# Edits to a minibinder against a GNAT acetyltransferase domain

The target was an acetyltransferase (GNAT) domain-containing protein from Roseobacteraceae.

Target sequence: MTPERLTQADDATLQALSDLCMRSKAYWGYDTDFMEACRDVLRITQAHLAQLIAVIRDGAGFAGIAVVDVSGPQADLDKLFVCPDHMGRSIGTALIHWAKTEARQAGHAKMLIESDPAAAPFYQKHGAIQIGEAPSEAIPGRFLPLLEMPTDAP

Starting binder sequence: LLEEYRRLPAPARRKLRLAWFLWSRARREGDAADAAEYRRFLERVVAENGLDVREFFARFGREVYGER

The predicted pose of the binder on its target:
């Protein structure tokens, strides 16, 4: 499946994408209280449309989403989520390849990723290295792995 | 400072949080050119979002990153 750019979205589409992000995160076994604490940070909003968004569709729904901000000194992979029904079917690989291509085309040699610990192995398989940690906005006192991925690797 | 920061849109907060990390790392590593670039970016985003630049640099590391 090929990533498709999303440049406009109505509220129903934004809600569907926000729900996808929640379902994807919940797949790793987080409890209800943790998931509610993450809800706002997982939301796809109109403000995100100023960034580069790609989706992979599955019928009337979505199999995955990626959001990349190329406006800063380095590219930033703001979101990458795959519907649980499509885990292990190359959706994540297609989205990360799209994100690297967009970052490279915008002139960025590297892309930042603030990763869920469960997802860090996936990004590291695609060339990311951990460069530190950043504070979680969802959970006070929690720090997330901060990774850096080269965009010019094959 | 924190109340104004927390009311920003999520993408703006993320820009500030991540640029602070990059700036702090560049300073620690003695990368003067990168530190200057990241600082200019921070100042621009802070000002564009109506935050006080001096207050931001005086308080953000302590209040958001837990720095001492």

All structures and effects on binding reported here were computed, not measured.

## 1. R25->K and Y38->A

With R25->K and Y38->A, affinity was predicted to fall sharply relative to the starting design, which remained the reference. Position 25 in binder helix 2 only grazed target I131 as either arginine or lysine. In helix 3, Y38 had rested on target loop residue P73, a contact alanine could not keep. Losing this ring-on-proline packing was the likelier cause, although neither edit was tested alone.

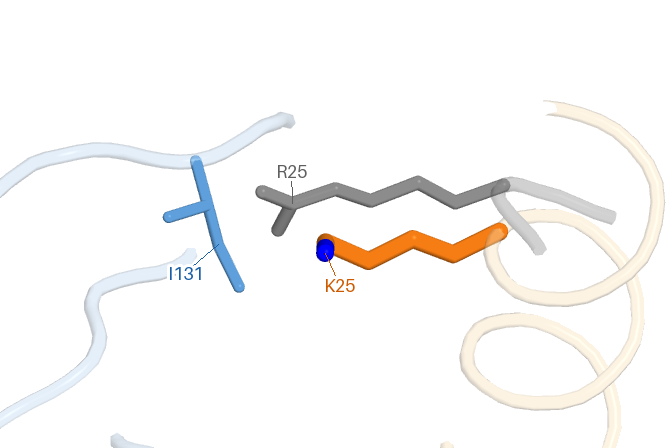
R25->K near target I131, with the old side chain gray, the new one orange and target residues blue. The close-ups each come from a single predicted structure, whose polar contacts are dashed; the discussion ignores those that don't recur across predictions.

## 2. F21->N and Y38->A

Within the binder, F21->N and Y38->A greatly decreased predicted affinity, and neither was kept. F21 in helix 2 had covered target strand residues I131, G132 and L146, whereas the small, polar asparagine merely brushed target E114. A38 again lacked the contact with target P73, so the mutant had probably given up too much nonpolar packing.

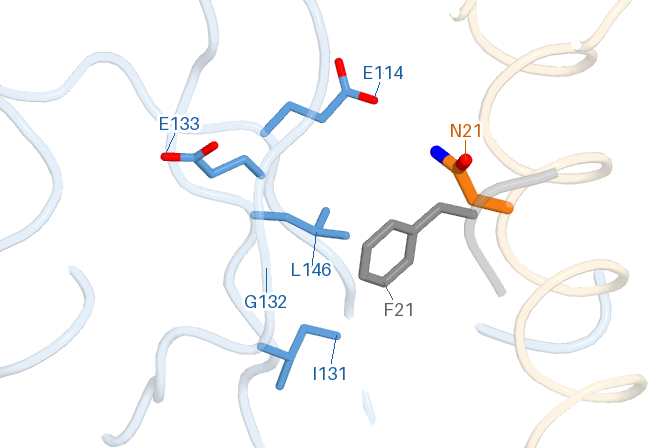
F21->N with target E114, I131, G132 and L146.

## 3. R14->E and R25->K

Carrying R14->E and R25->K, the binder was expected to bind far less avidly, so the reference stood. R14 in helix 2 had formed salt bridges with target D76, D78 and E114 and a hydrogen bond to the backbone of target L77. Glutamate put a negative charge beside the same acids, presumably turning attraction into repulsion. K25 remained marginal to the interface.

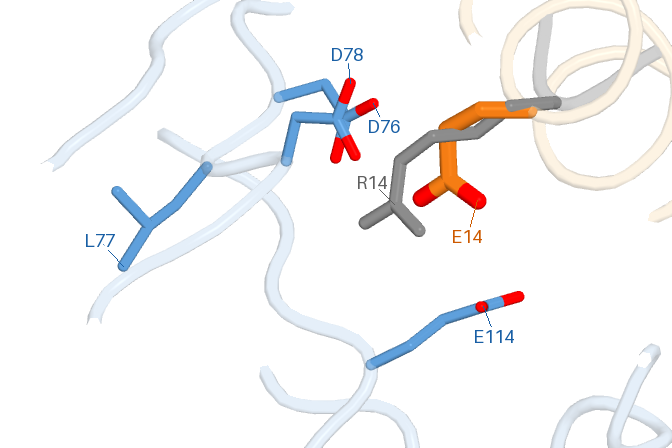
R14->E with target D76, L77, D78 and E114.

## 4. Y5->H and L18->K

As for Y5->H and L18->K, the binder ended up with much worse predicted binding, and both were discarded. Position 5 in helix 1 lost its hydrogen bond to target E137. In helix 2, K18 traded leucine's packing on target L112 for salt bridges with target D76 and E114, while binder R14 came close to the like-charged target K79. The new charge pairs apparently did not offset these changes.

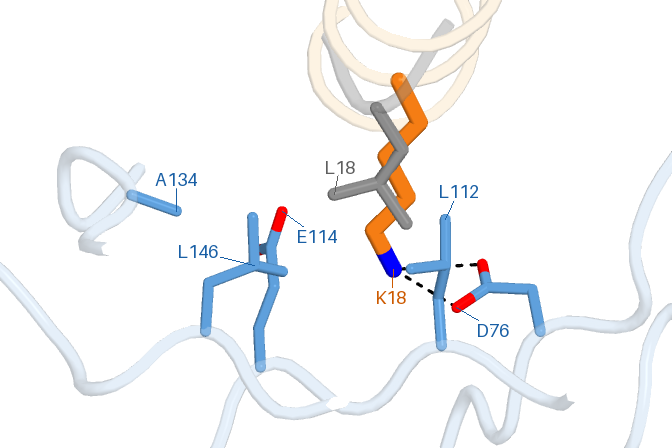
L18->K with target D76, L112 and E114.

## 5. R14->Y and E37->L

In the R14->Y and E37->L mutant, the modelled hold on the target was far weaker, and the reference was retained. The binder could not be placed reliably, so its new contacts were unknown. E37 in helix 3 had only skimmed target P73, making the loss of R14's charge at the target's acidic cluster the more plausible explanation.

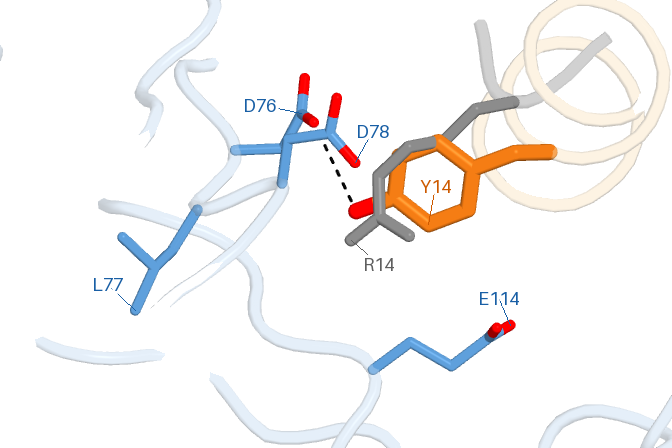
R14->Y with target D76, D78 and E114.

## 6. Y5->I and L18->F

The computed effect of Y5->I and L18->F on binding was unfavorable, and neither was adopted. Isoleucine could not replace tyrosine's hydrogen bond to target E137. F18 kept the contact with target L112 and extended to Q74 and D76, but offered the nearby acids no hydrogen bond. Binder R17 also lost its salt bridge to target E137 and its packing on P135, perhaps outweighing the added surface.

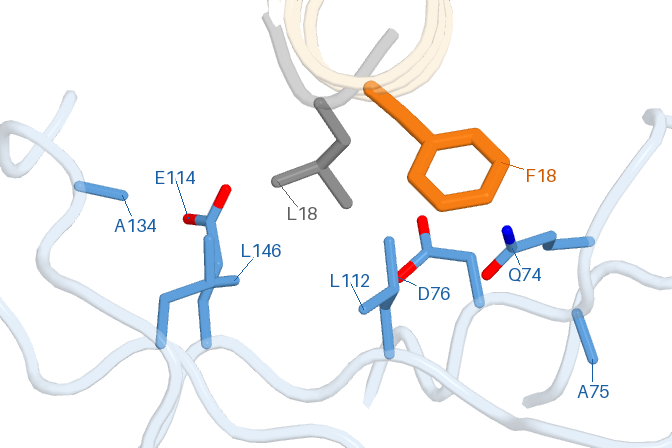
L18->F with target Q74, D76 and L112.

## 7. F21->H and F41->I

With F21->H and F41->I, predicted affinity dropped steeply, leaving the reference unchanged. H21 still touched target I131 and L146 but no longer G132. In helix 3, I41 retained target P73 but lost G72. Both edits replaced a broad nonpolar ring with a smaller side chain, which probably covered these surfaces less well.

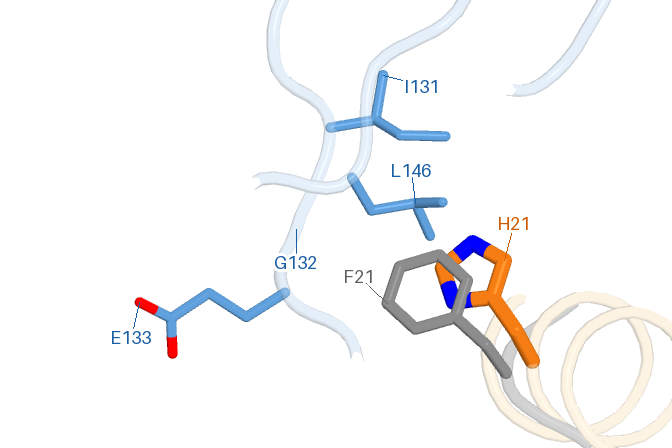
F21->H with target I131, G132 and L146.

## 8. R17->E and F41->Y

Introducing R17->E and F41->Y greatly decreased the binder's computed affinity, and the pair was dropped. No dependable arrangement of the complex emerged. R17 in helix 2 had bridged target E114 and E137 while lying against P135, so charge reversal there was a likelier cause than the hydroxyl added at position 41.

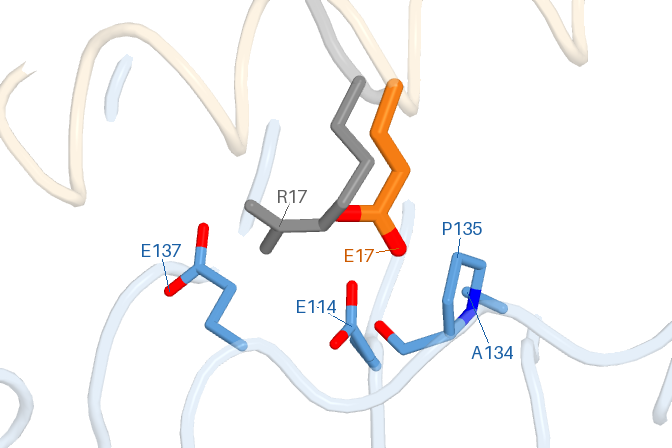
R17->E with target E114, P135 and E137.

## 9. L18->H and Y65->W

Given L18->H and Y65->W, the binder was predicted to bind more avidly, and this mutant became the reference. H18 preserved packing on target L112 and added hydrogen bonds to D76 and E114, suggesting that a compact polar ring suited this boundary between nonpolar and acidic surface. In helix 4, the larger W65 covered target A134 as well as P135. The gain came despite loss of binder R14's salt bridge to target E114 and binder K15's hydrogen bond to target S71.

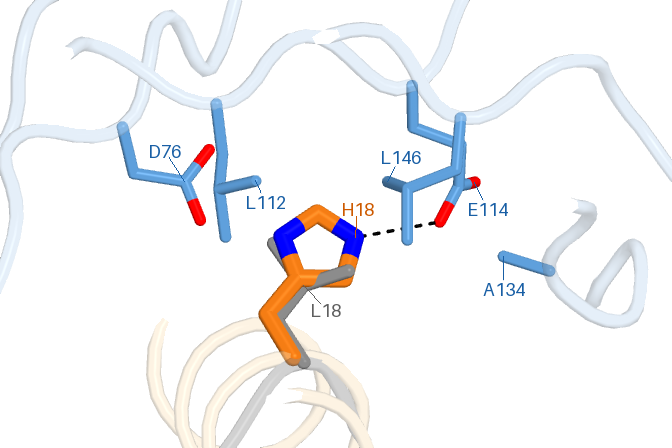
L18->H with target D76, L112 and E114.

## 10. F41->W and W65->K

As for F41->W and W65->K, modelled binding ended up much worse, and neither edit was carried forward. W41 reached target S71 in addition to G72 and P73. K65, however, scarcely met target P135 where tryptophan had lain across A134 and P135. Loss of that flat aromatic surface may have dominated, though the bulk of W41 could also have contributed.

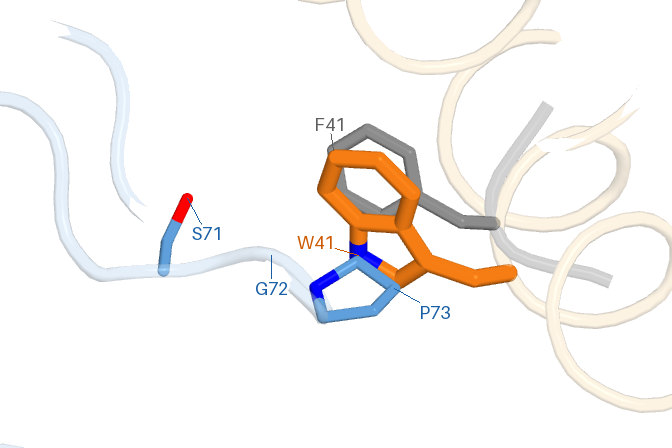
F41->W with target S71, G72 and P73.

## 11. L8->V and L22->F

In the L8->V and L22->F mutant, the predicted hold was stronger, and both edits entered the reference. Binder loop position 8 had no lasting target contact before or after. In helix 2, F22 kept leucine's contacts with target Q74 and L112 and also reached I131, plausibly filling the nonpolar patch more completely. Binder K15 meanwhile gained a salt bridge to target D69 and recovered its hydrogen bond to S71.

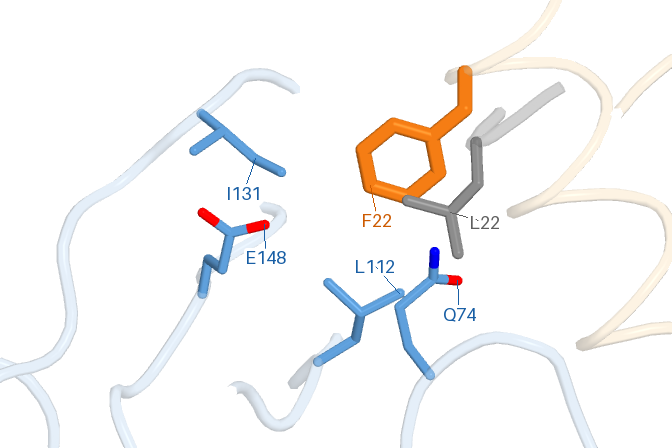
L22->F with target Q74, L112 and I131.

## 12. R13->V and V64->I

The predicted effect of R13->V and V64->I on binding was adverse, so the reference was kept. R13 in helix 2 had packed against target loop residue E137 and formed a salt bridge with it, whereas the short, uncharged valine hardly reached it. Position 64 in helix 4 only brushed target P135 in either form, pointing to the lost charge pair as the probable cause.

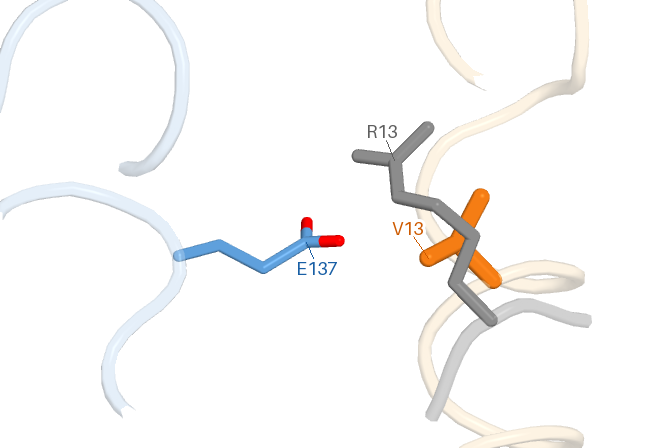
R13->V with target E137.

## 13. E37->Y and F41->Y

With E37->Y and F41->Y, affinity was expected to increase, and the mutant became the reference. E37 had made no stable contact in the preceding reference, but Y37 lay against target P73. Y41 maintained phenylalanine's contact with that proline, and binder K15 gained packing on target G72. Aromatic faces stack well on proline, so the additional ring offered a reasonable explanation, although neither edit was isolated.

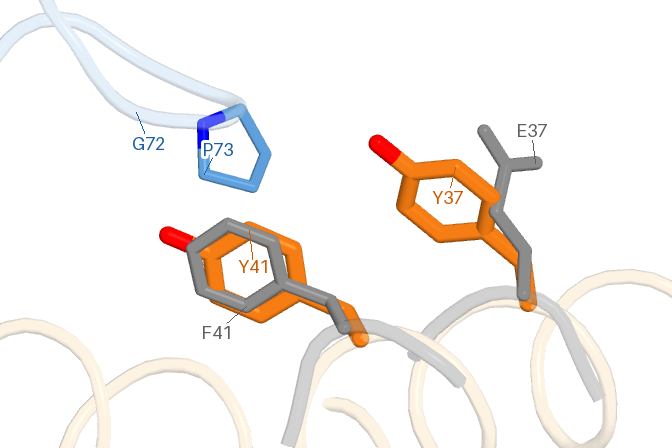
F41->Y and E37->Y with target G72 and P73.

## 14. R14->N and F21->N

Within the binder, R14->N and F21->N sharply decreased predicted affinity and were not retained. The model could not settle on a bound position. In the reference, R14 paired with target D69, D76 and D78, and F21 covered target I131, G132 and L146. Short, neutral asparagines presumably supplied neither the charge nor the nonpolar surface.

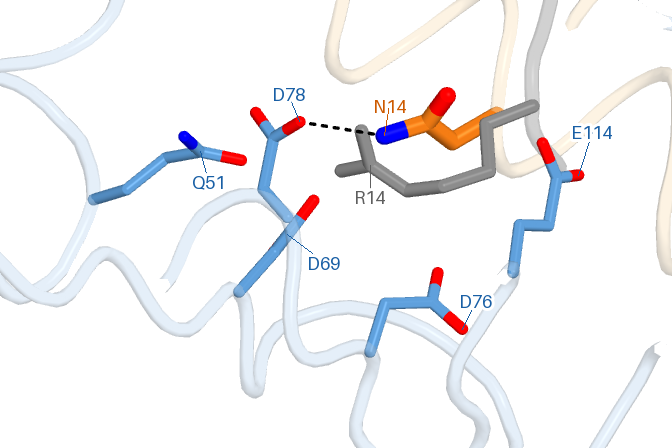
R14->N with target D69, D76 and D78.

## 15. R14->V and Y38->H

Bearing R14->V and Y38->H, the binder was expected to bind much less avidly, and the reference stood. V14 touched target D76 but could form none of arginine's salt bridges. Y38 had packed on target P73 and hydrogen-bonded to Q74, while H38 only grazed Q74. Binder Y37 also lost target P73, suggesting that both the acidic site and the loop were held less well.

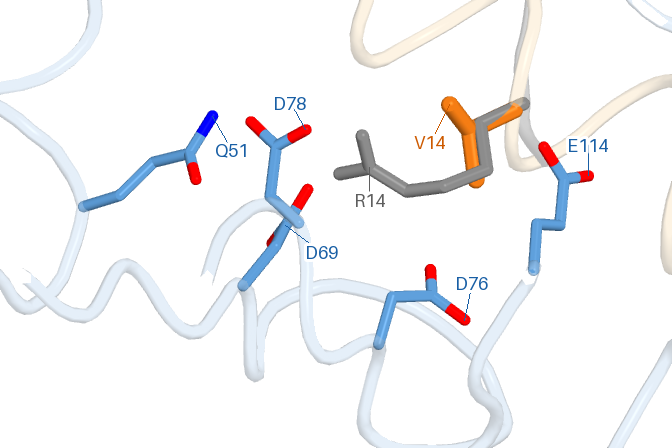
R14->V with target D69, D76 and D78.

## 16. H18->L and R54->A

As for H18->L and R54->A, predicted binding ended up far worse, and both were set aside. Leucine packed on target D76, L112 and E114 but lost histidine's hydrogen bonds to the acids and its contact with L146. Position 54 in helix 4 had no persistent target contact in either form. This supported a role for H18 in the earlier gain, though an indirect effect of R54->A remained possible.

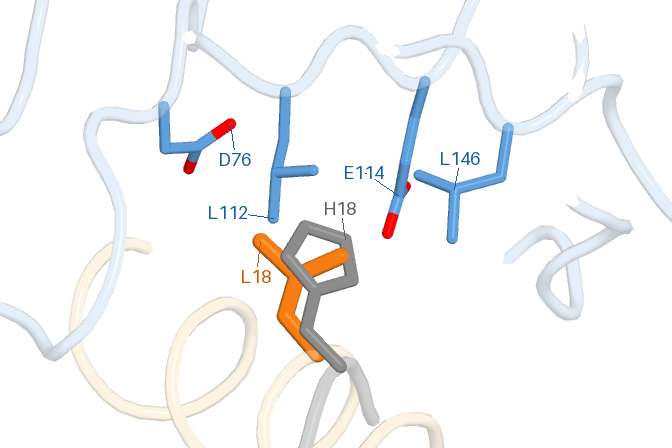
H18->L with target D76, L112, E114 and L146.

## 17. R14->H and K15->R

In the R14->H and K15->R mutant, the computed hold was weaker, so the reference did not change. H14 made a hydrogen bond to target D76 in place of arginine's salt bridges, probably a poor exchange. Next to it in helix 2, R15 preserved lysine's salt bridge to target D69 and hydrogen bond to S71, but not its packing on S71 and G72.

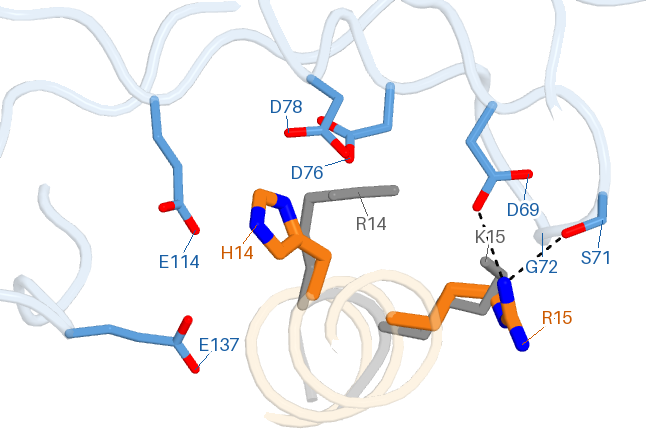
R14->H and K15->R with target D69, S71, G72, D76 and D78.

## 18. H18->W and F22->W

The modelled effect of H18->W and F22->W on binding was strongly unfavorable, and neither was kept. W18 retained a hydrogen bond to target D76 and reached I113, but lost E114. W22 stayed on target L112 and I131 and exchanged packing on Q74 for a hydrogen bond. Binder R13, R14 and K15 each lost some packing, suggesting that tryptophans a turn apart were too bulky for helix 2 to seat as before.

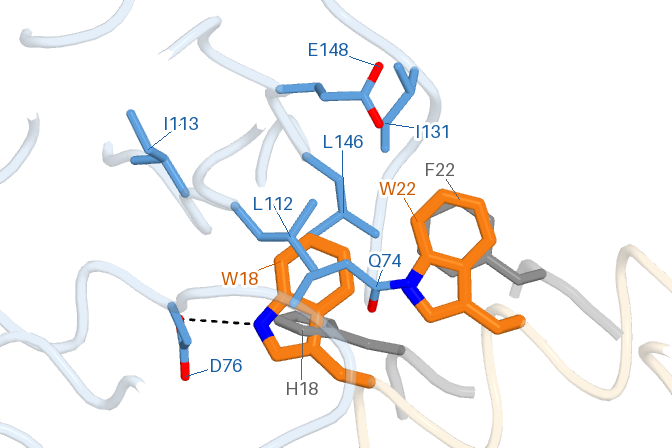
H18->W and F22->W with target Q74, D76, L112, I113 and I131.

## 19. F22->Y and Y37->M

With F22->Y and Y37->M, affinity was predicted to decrease, and the reference was retained. Y22 kept phenylalanine's contacts, adding packing on target K110 and a hydrogen bond to E148, while M37 still touched target P73. These contacts did not explain the decline. Possible contributors were the missing ring at position 37, reduced packing by binder K15 and H18, and binder R25 approaching the like-charged target K110.

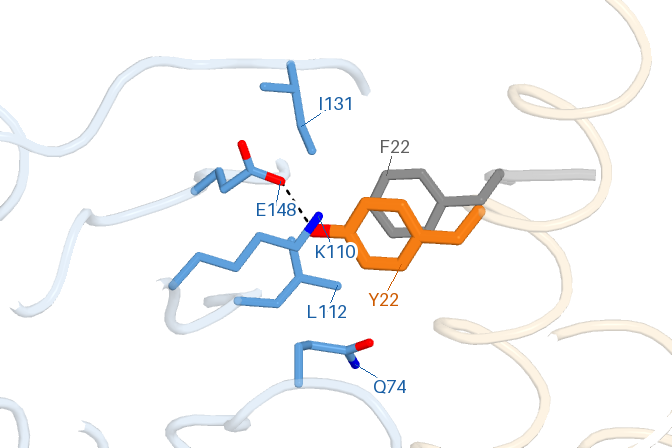
F22->Y with target Q74, K110, L112, I131 and E148.

## Final design and what the target favors

The best design was mutant 13, which carried L8->V, L18->H, L22->F, E37->Y, F41->Y and Y65->W. Its predicted binding was far better than that of the starting design, and its interface was modelled with confidence.

Final binder sequence: LLEEYRRVPAPARRKLRHAWFFWSRARREGDAADAAYYRRYLERVVAENGLDVREFFARFGREVWGER

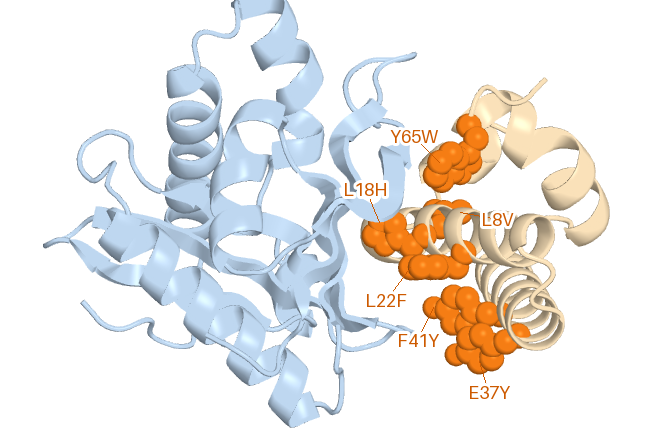
The final complex, with the target pale blue, the binder pale orange and side chains that differ from the start as orange spheres.

The predictions favored a helix 2 that met the target's acids with long, positive side chains: R14 at target D69, D76 and D78, R17 at E114 and E137, R13 at E137, and K15 at D69. Further along that helix, they favored histidine at position 18, which hydrogen-bonded to target D76 and E114 while packing on L112. Phenylalanines at binder positions 21 and 22 covered the nonpolar strand surface of target L112, I131 and L146.

Aromatic rings were also favored on the flanking helices, with binder Y37, Y38 and Y41 around target P73, and binder W65 over target E133, A134, P135 and F143.

Because edits came in pairs, individual preferences remained inferences. The predictions argued against removing or reversing the positive charges, above all at binder position 14, where every replacement accompanied weaker modelled binding. They also disfavored small or polar substitutes for F21, Y38 and W65, leucine or lysine at position 18, and tryptophan at both 18 and 22.